The target is a RidA family protein from Pseudomonadota.

Target sequence: MRKLISTGFELEEKYGYSRAVVEGNWVFVSGTTGMNYTTNEMPDDLGAQTKNCIRNIKWALNEAKGELDHIVRLETFIVEGVDAIACFEVLGEEFGQIRPANTAVFVSALIDPRMLVEIQATAILPEAYSY

Starting minibinder: GETLSEFYENNFDKFTEAQQEFLRLFAEYNASYDEPGIWEEYQEKVLDAVKSEDLQELLKSSGIKAKAFDSASEFFKFLRKLIKAIKKDVKAKQ

Modelled complex:
Amino acid sequence: MRKLISTGFELEEKYGYSRAVVEGNWVFVSGTTGMNYTTNEMPDDLGAQTKNCIRNIKWALNEAKGELDHIVRLETFIVEGVDAIACFEVLGEEFGQIRPANTAVFVSALIDPRMLVEIQATAILPEAYSY
Amino acid sequence: GETLSEFYENNFDKFTEAQQEFLRLFAEYNASYDEPGIWEEYQEKVLDAVKSEDLQELLKSSGIKAKAFDSASEFFKFLRKLIKAIKKDVKAKQ
Repeated sequence: MRKLISTGFELEEKYGYSRAVVEGNWVFVSGTTGMNYTTNEMPDDLGAQTKNCIRNIKWALNEAKGELDHIVRLETFIVEGVDAIACFEVLGEEFGQIRPANTAVFVSALIDPRMLVEIQATAILPEAYSY
Repeated sequence: GETLSEFYENNFDKFTEAQQEFLRLFAEYNASYDEPGIWEEYQEKVLDAVKSEDLQELLKSSGIKAKAFDSASEFFKFLRKLIKAIKKDVKAKQ
């Protein structure tokens, strides 16, 4: 059964996307920014944006009854011209034990000029078992 | 523009006690919303804090309903609306 997860942001409905989609034990988390869902604010620093991306991915996984440990793949998009080291240091801190597959690339731009990084995640949840 | 933190600092004298209590709870939740189940705990605290007469008047005048929420998504929507309403209220006093 497919479940759609939403933050309530108007753009999700307007542009026809979900924060995450749950299909069976798979979770597909949409491209995720460093925006704070309660304030609509985004920090200026790449490291801080990356930490917020991971925090927001964790939120989406929690809504799907998952955890960061269930992530099997990340796709990481960084605006060219910034020093990517801050992003990779944060990823190393957060995923050092999990070690998901990852693609990281520079892109010429992201949708909002304040965005320095966007991260997409795929998770596989443990199969539920009955007693 | 002006961050919420800057807004709070620049306008501290203009907040009612009830607004200050709500903003304190908001800051706590804002720091922790990625913790499993935390939104349910904070919706209870926030729903209690907004029972004050002045916040009830602000919610009514802004068309915002403060009820038990069905999801973290609906709680996010409520928080964003109430913050916006408080900002508007404080700026009208300038």

Every structure described here, and every gain, loss or lack of change, is a computed estimate rather than a measurement.

What happens when the binder takes A31V, Y33W and K77D?

Prediction: The variant underperforms the starting design in silico by a wide margin, with no reliable placement on the target. The binder's loop residue Y33 originally touches target Y37, T38, R55 and W59 and hydrogen-bonds to N56 and the Y37 backbone. Tryptophan is larger and lacks the hydroxyl, so it may not fit. However, binder A31 also grazes target R55, and binder K77 meets target G8, so any of the substitutions could be responsible.

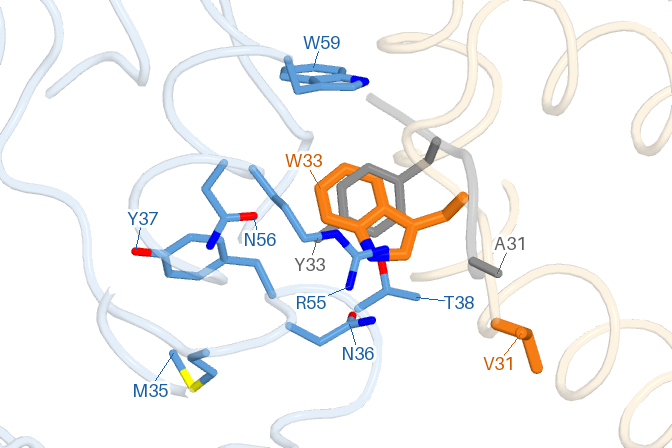
Y33W and A31V near target Y37, T38, R55 and W59, with old side chains gray, new ones orange and target residues blue. In every panel, a dashed line is a polar contact in that particular model; the description keeps to bonds found in a majority of the models.

How does the starting design respond to E2D and A72F?

Prediction: It is expected to bind much more weakly, and its position becomes uncertain. Binder E2 has no lasting contact, whereas A72, in helix 5, rests against target W59. A phenyl ring may crowd that spot.

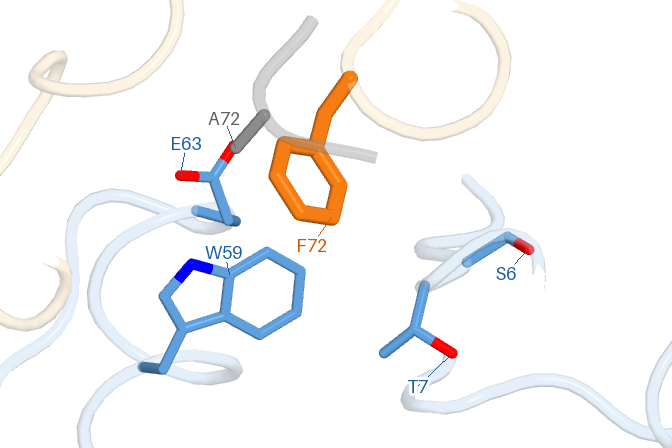
A72F beside target T7, W59 and E63.

What about Y29M with R80M?

Prediction: This pair also falls far behind in silico, yielding no dependable complex. Binder Y29 leans on target T38, while binder R80 touches target F9 and hydrogen-bonds to the T7 and Y37 backbones. Methionine cannot replace arginine as a donor to backbone carbonyls, a plausible part of the loss.

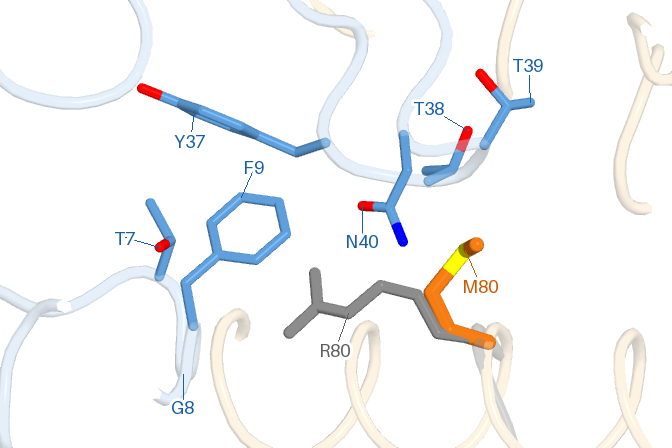
R80M near target T7, F9 and Y37, with the variant laid onto the earlier design's pose.

What do A72S and F76I do to helix 5?

Prediction: The variant strongly outperforms the start in silico and becomes the parent sequence. Binder F76 spans target T7, Y37, T38 and W59, but I76 keeps only W59, and S72 just brushes W59 and E63. Elsewhere, binder A31 gains a backbone hydrogen bond to target R55, E35 a salt bridge to target K58, and L79 a contact with target T38, although binder Y29, N30 and Y33 lose interactions with target T38 or Y37. The smaller isoleucine may let the binder settle differently, but neither substitution is tested alone.

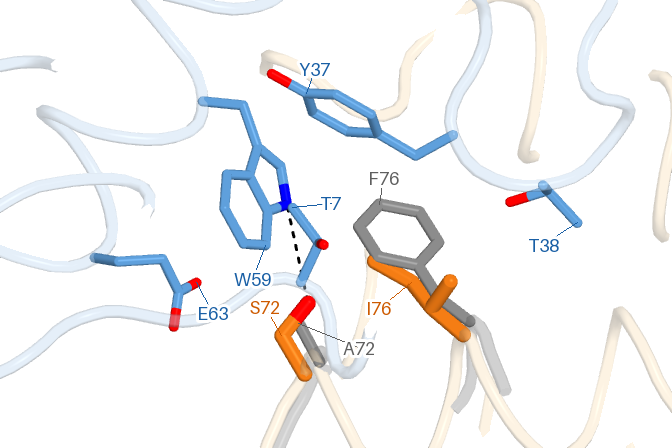
F76I and A72S beside target Y37, T38, W59 and E63.

What follows from I76S and R80T?

Prediction: Computed binding is far weaker than the parent's, with no trustworthy arrangement. Serine gives up the hydrophobic surface that binder I76 offers target W59. Threonine is probably too short to reach target F9, T38 and the Y37 backbone as R80 does.

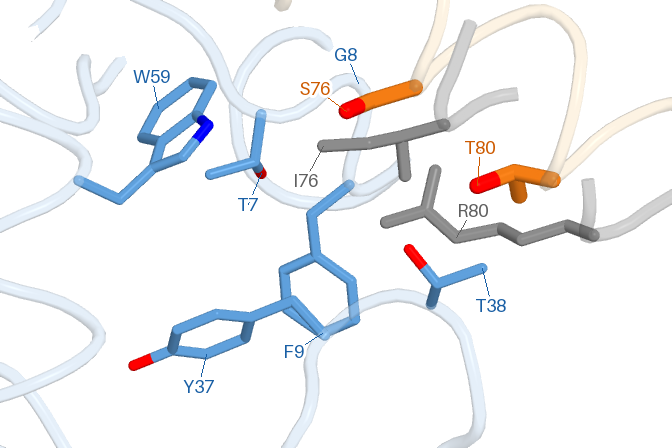
R80T and I76S near target F9, Y37, T38 and W59.

How does the parent fare with S32A and S73G?

Prediction: It is predicted to bind more tightly, and both substitutions are carried forward. Binder position 32 only grazes target R55, before and after. S73 lies against target S6 and T7, whereas G73 lightly skirts S6, T7, G8 and W59. Binder S72 now rests on target W59, and I76 reaches target Y37. Removing the side chain at 73 may let helix 5 approach more closely, while alanine may stabilize helix 2.

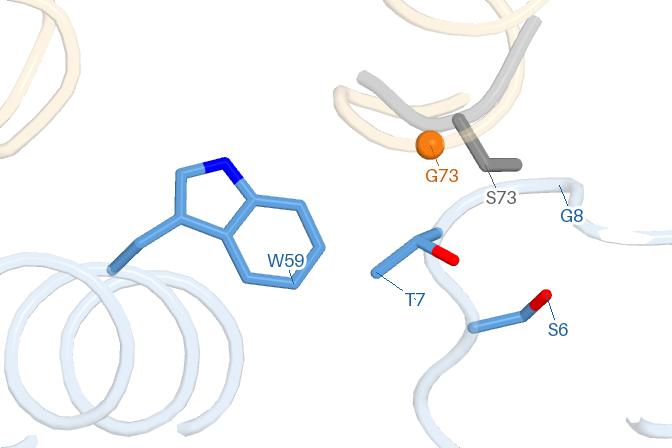
S73G beside target S6, T7, G8 and W59.

What is the effect of L4M, P36V and L79V?

Prediction: Together they underperform the parent badly in silico. Binder M4 retains the backbone hydrogen bond to target E41, but V36 has less contact with target N62 than proline does, and the shorter V79 loses target T38. Binder Y29, N30 and Y33 pick up T38, apparently without compensating. Losing proline may also loosen the binder's loop.

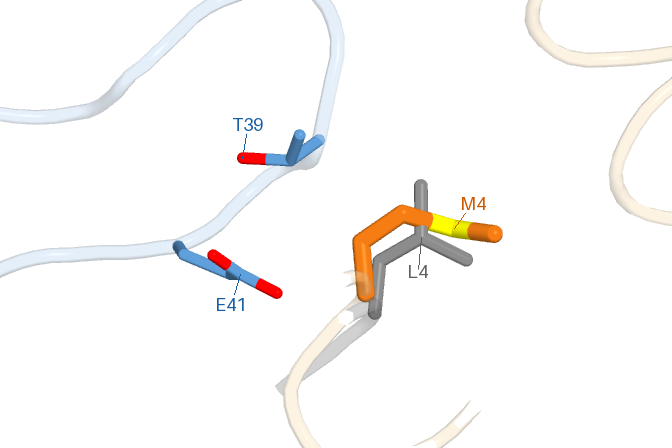
L4M beside target T39 and E41.

Where do A27F, K45L and D48E lead?

Prediction: The variant is expected to bind far more weakly. None of these binder positions, in helices 2 and 3, holds a persistent contact before or after. Target T38 again loses binder L79 and gains Y29, N30 and Y33. The contacts leave the size of the loss unexplained.

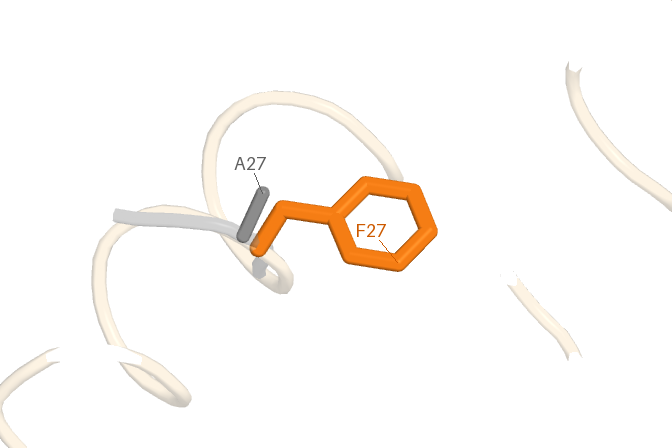
A27F, with no target residue close enough to be drawn.

What if the binder carries G73M and R80M?

Prediction: It underperforms heavily in silico and finds no convincing position. Methionine adds bulk where binder G73 runs alongside target S6 to G8. At 80, it cannot make arginine's hydrogen bond to the target Y37 backbone. Either change could be damaging.

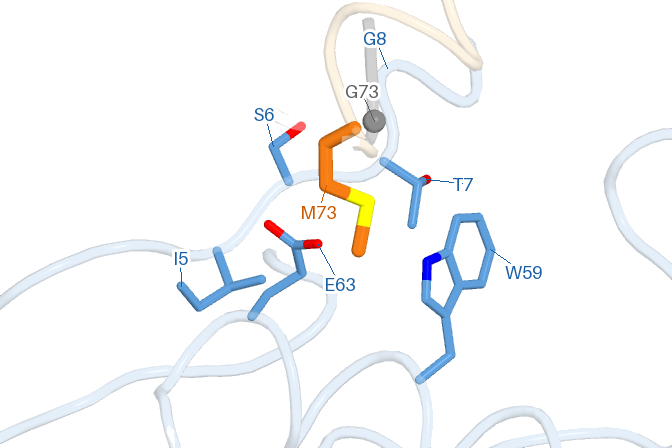
G73M near target S6, T7, G8 and W59.

How do F26V, Y29W and A31E change helix 2?

Prediction: This variant outperforms the parent sequence in silico and replaces it. Binder W29 presses against target T38 and hydrogen-bonds to it, where tyrosine makes only glancing contact. V26 largely gives up phenylalanine's hold on target T38 and T39, while binder L4 gains T39. The indole's broad face and NH plausibly suit threonine, which has both a methyl and a hydroxyl. E31 keeps the backbone hydrogen bond to target R55, and its charge may complement that arginine. The gain belongs to the set.

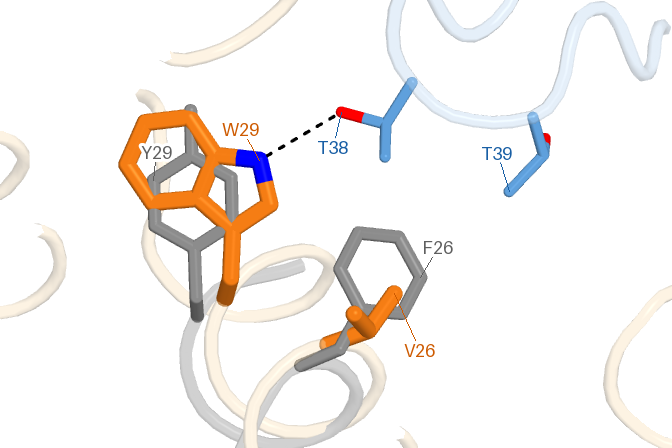
F26V and Y29W beside target T38 and T39.

What comes of K67E and A68K?

Prediction: The variant performs about the same in silico, and the parent stays. Neither binder loop position engages the target consistently, before or after, which may explain the tolerance.

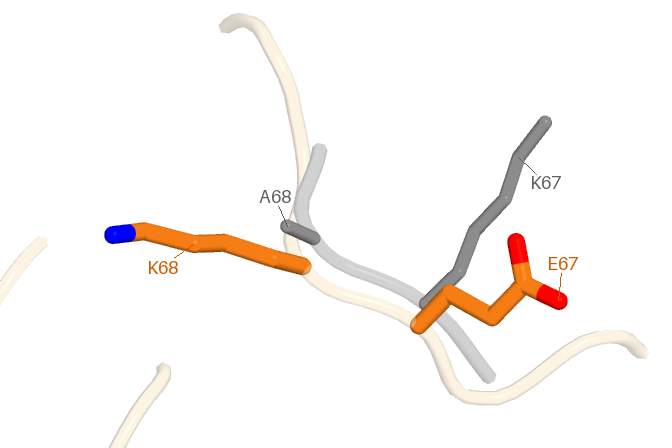
K67E and A68K, with no target residue near enough to show.

And T3N with L4E, near the binder's N-terminus?

Prediction: Modelled binding is weaker. N3 loses threonine's contact with target E41. Binder L4 touches target T39 and makes a backbone hydrogen bond to E41, whereas E4 loses both and sits against E41 itself. Repulsion between the carboxylates probably contributes.

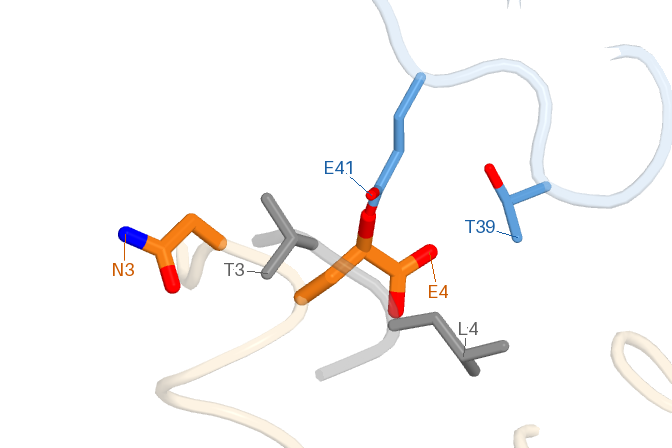
L4E and T3N near target T39 and E41, with the old binder laid onto the new pose.

What do N30I and F69I bring?

Prediction: Computed binding is essentially unchanged, so neither is kept. Binder I30 trades asparagine's hydrogen bond to target N36 for contact with T38, retaining the backbone bond to R55. Position 69 stays out of steady contact. Binder R80 loses its bonds to the target T7 and G8 backbones but gains one to N40, while binder K77 bonds to the G8 backbone and touches F9. These exchanges may cancel out.

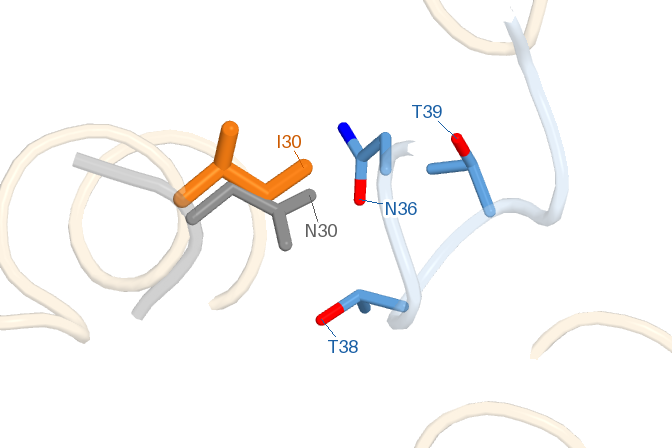
N30I beside target N36, T38 and T39.

How does the design take E31D and S72E?

Prediction: It is predicted to bind much more weakly. Binder E72 forms a salt bridge with target R55, but gives up serine's hydrogen bond to W59 and contact with E63. D31 loses the backbone bond to R55. The whole binder shifts, gaining backbone bonds to target T39, N40 and E41 while separating binder W29 from its hydrogen-bond partner T38 and binder Y33 from target W59. The new salt bridge may come at the cost of a better overall fit.

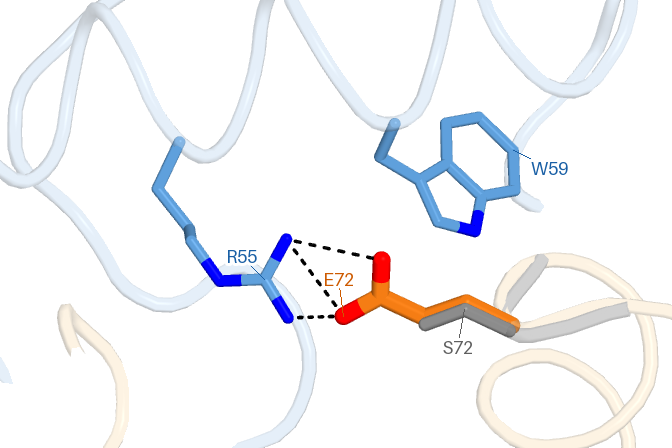
S72E near target R55 and W59, with the old binder laid onto the new pose.

What results from W29F, S72G and I76T?

Prediction: The variant underperforms the parent sharply in silico. Binder F29 lacks the indole NH and only skims target T38. G72 and T76 give up contact with target W59, and T76 also leaves Y37. New hydrogen bonds join binder T76 to the target T7 backbone, and both the G72 backbone and binder W39 to target E63. They apparently cannot replace the lost packing.

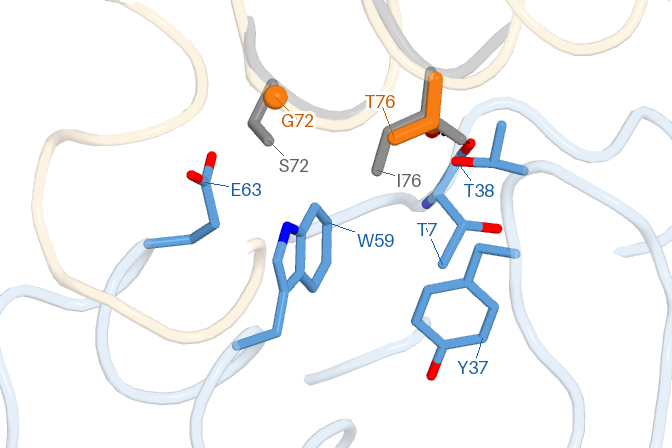
I76T and S72G near target T7, Y37, W59 and E63.

What happens with E31S, E35K and R80M?

Prediction: Expected binding is far weaker, and no credible complex emerges. Binder R80 hydrogen-bonds to the target T7, G8 and Y37 backbones, which methionine's side chain cannot do. Binder E31 bonds to target R55 through backbone, and E35 grazes target N62. Replacing them makes the binder more positive near target R55 and K58, which may add to the loss.

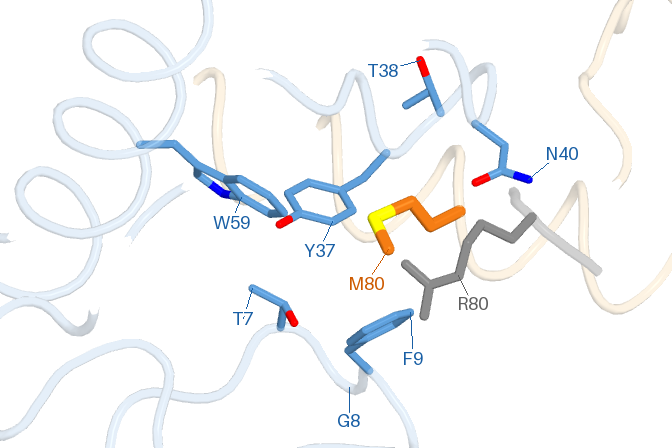
R80M near target T7, G8, F9 and Y37.

The best design overall carries F26V, Y29W, A31E, S32A, A72S, S73G and F76I. It far outperforms the start in silico, and its interface is modelled with confidence.

Final sequence: GETLSEFYENNFDKFTEAQQEFLRLVAEWNEAYDEPGIWEEYQEKVLDAVKSEDLQELLKSSGIKAKAFDSSGEFIKFLRKLIKAIKKDVKAKQ

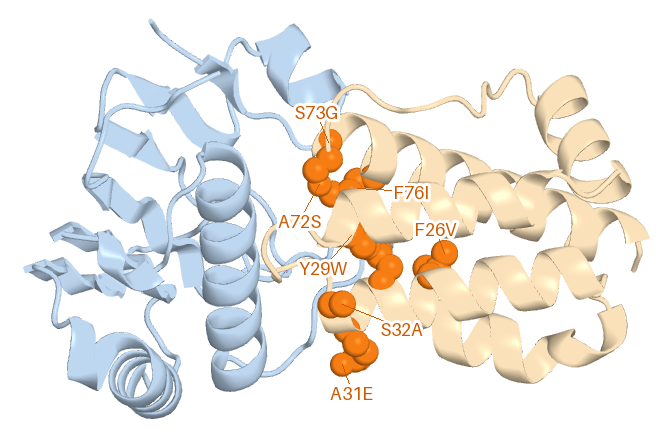
The final complex, with the target pale blue, the binder pale orange and side chains that differ from the start as orange spheres.

What does this target want from a binder? On helix 5, the predictions favor small residues at 72 and 73, a medium-sized hydrophobic residue such as I76 against target W59 and Y37, and L79 against target T38. They also favor R80, which donates hydrogen bonds to the target's loop backbones. Every variant replacing it fares far worse, though always alongside other substitutions.

On helix 2 and the following loop, they favor W29 at target T38, Y33 against target R55, N56 and W59, the acidic D34 near target R55 and K58, and P36 at target N62. Binder positions 30 and 31 hold R55 through backbone bonds, and 30 appears to accept either asparagine or isoleucine.

The predictions argue against an acid at binder position 4, beside target E41, against large side chains at 72 or 73, and against small polar ones at 76. Because substitutions are tested in groups, each of these preferences remains an inference.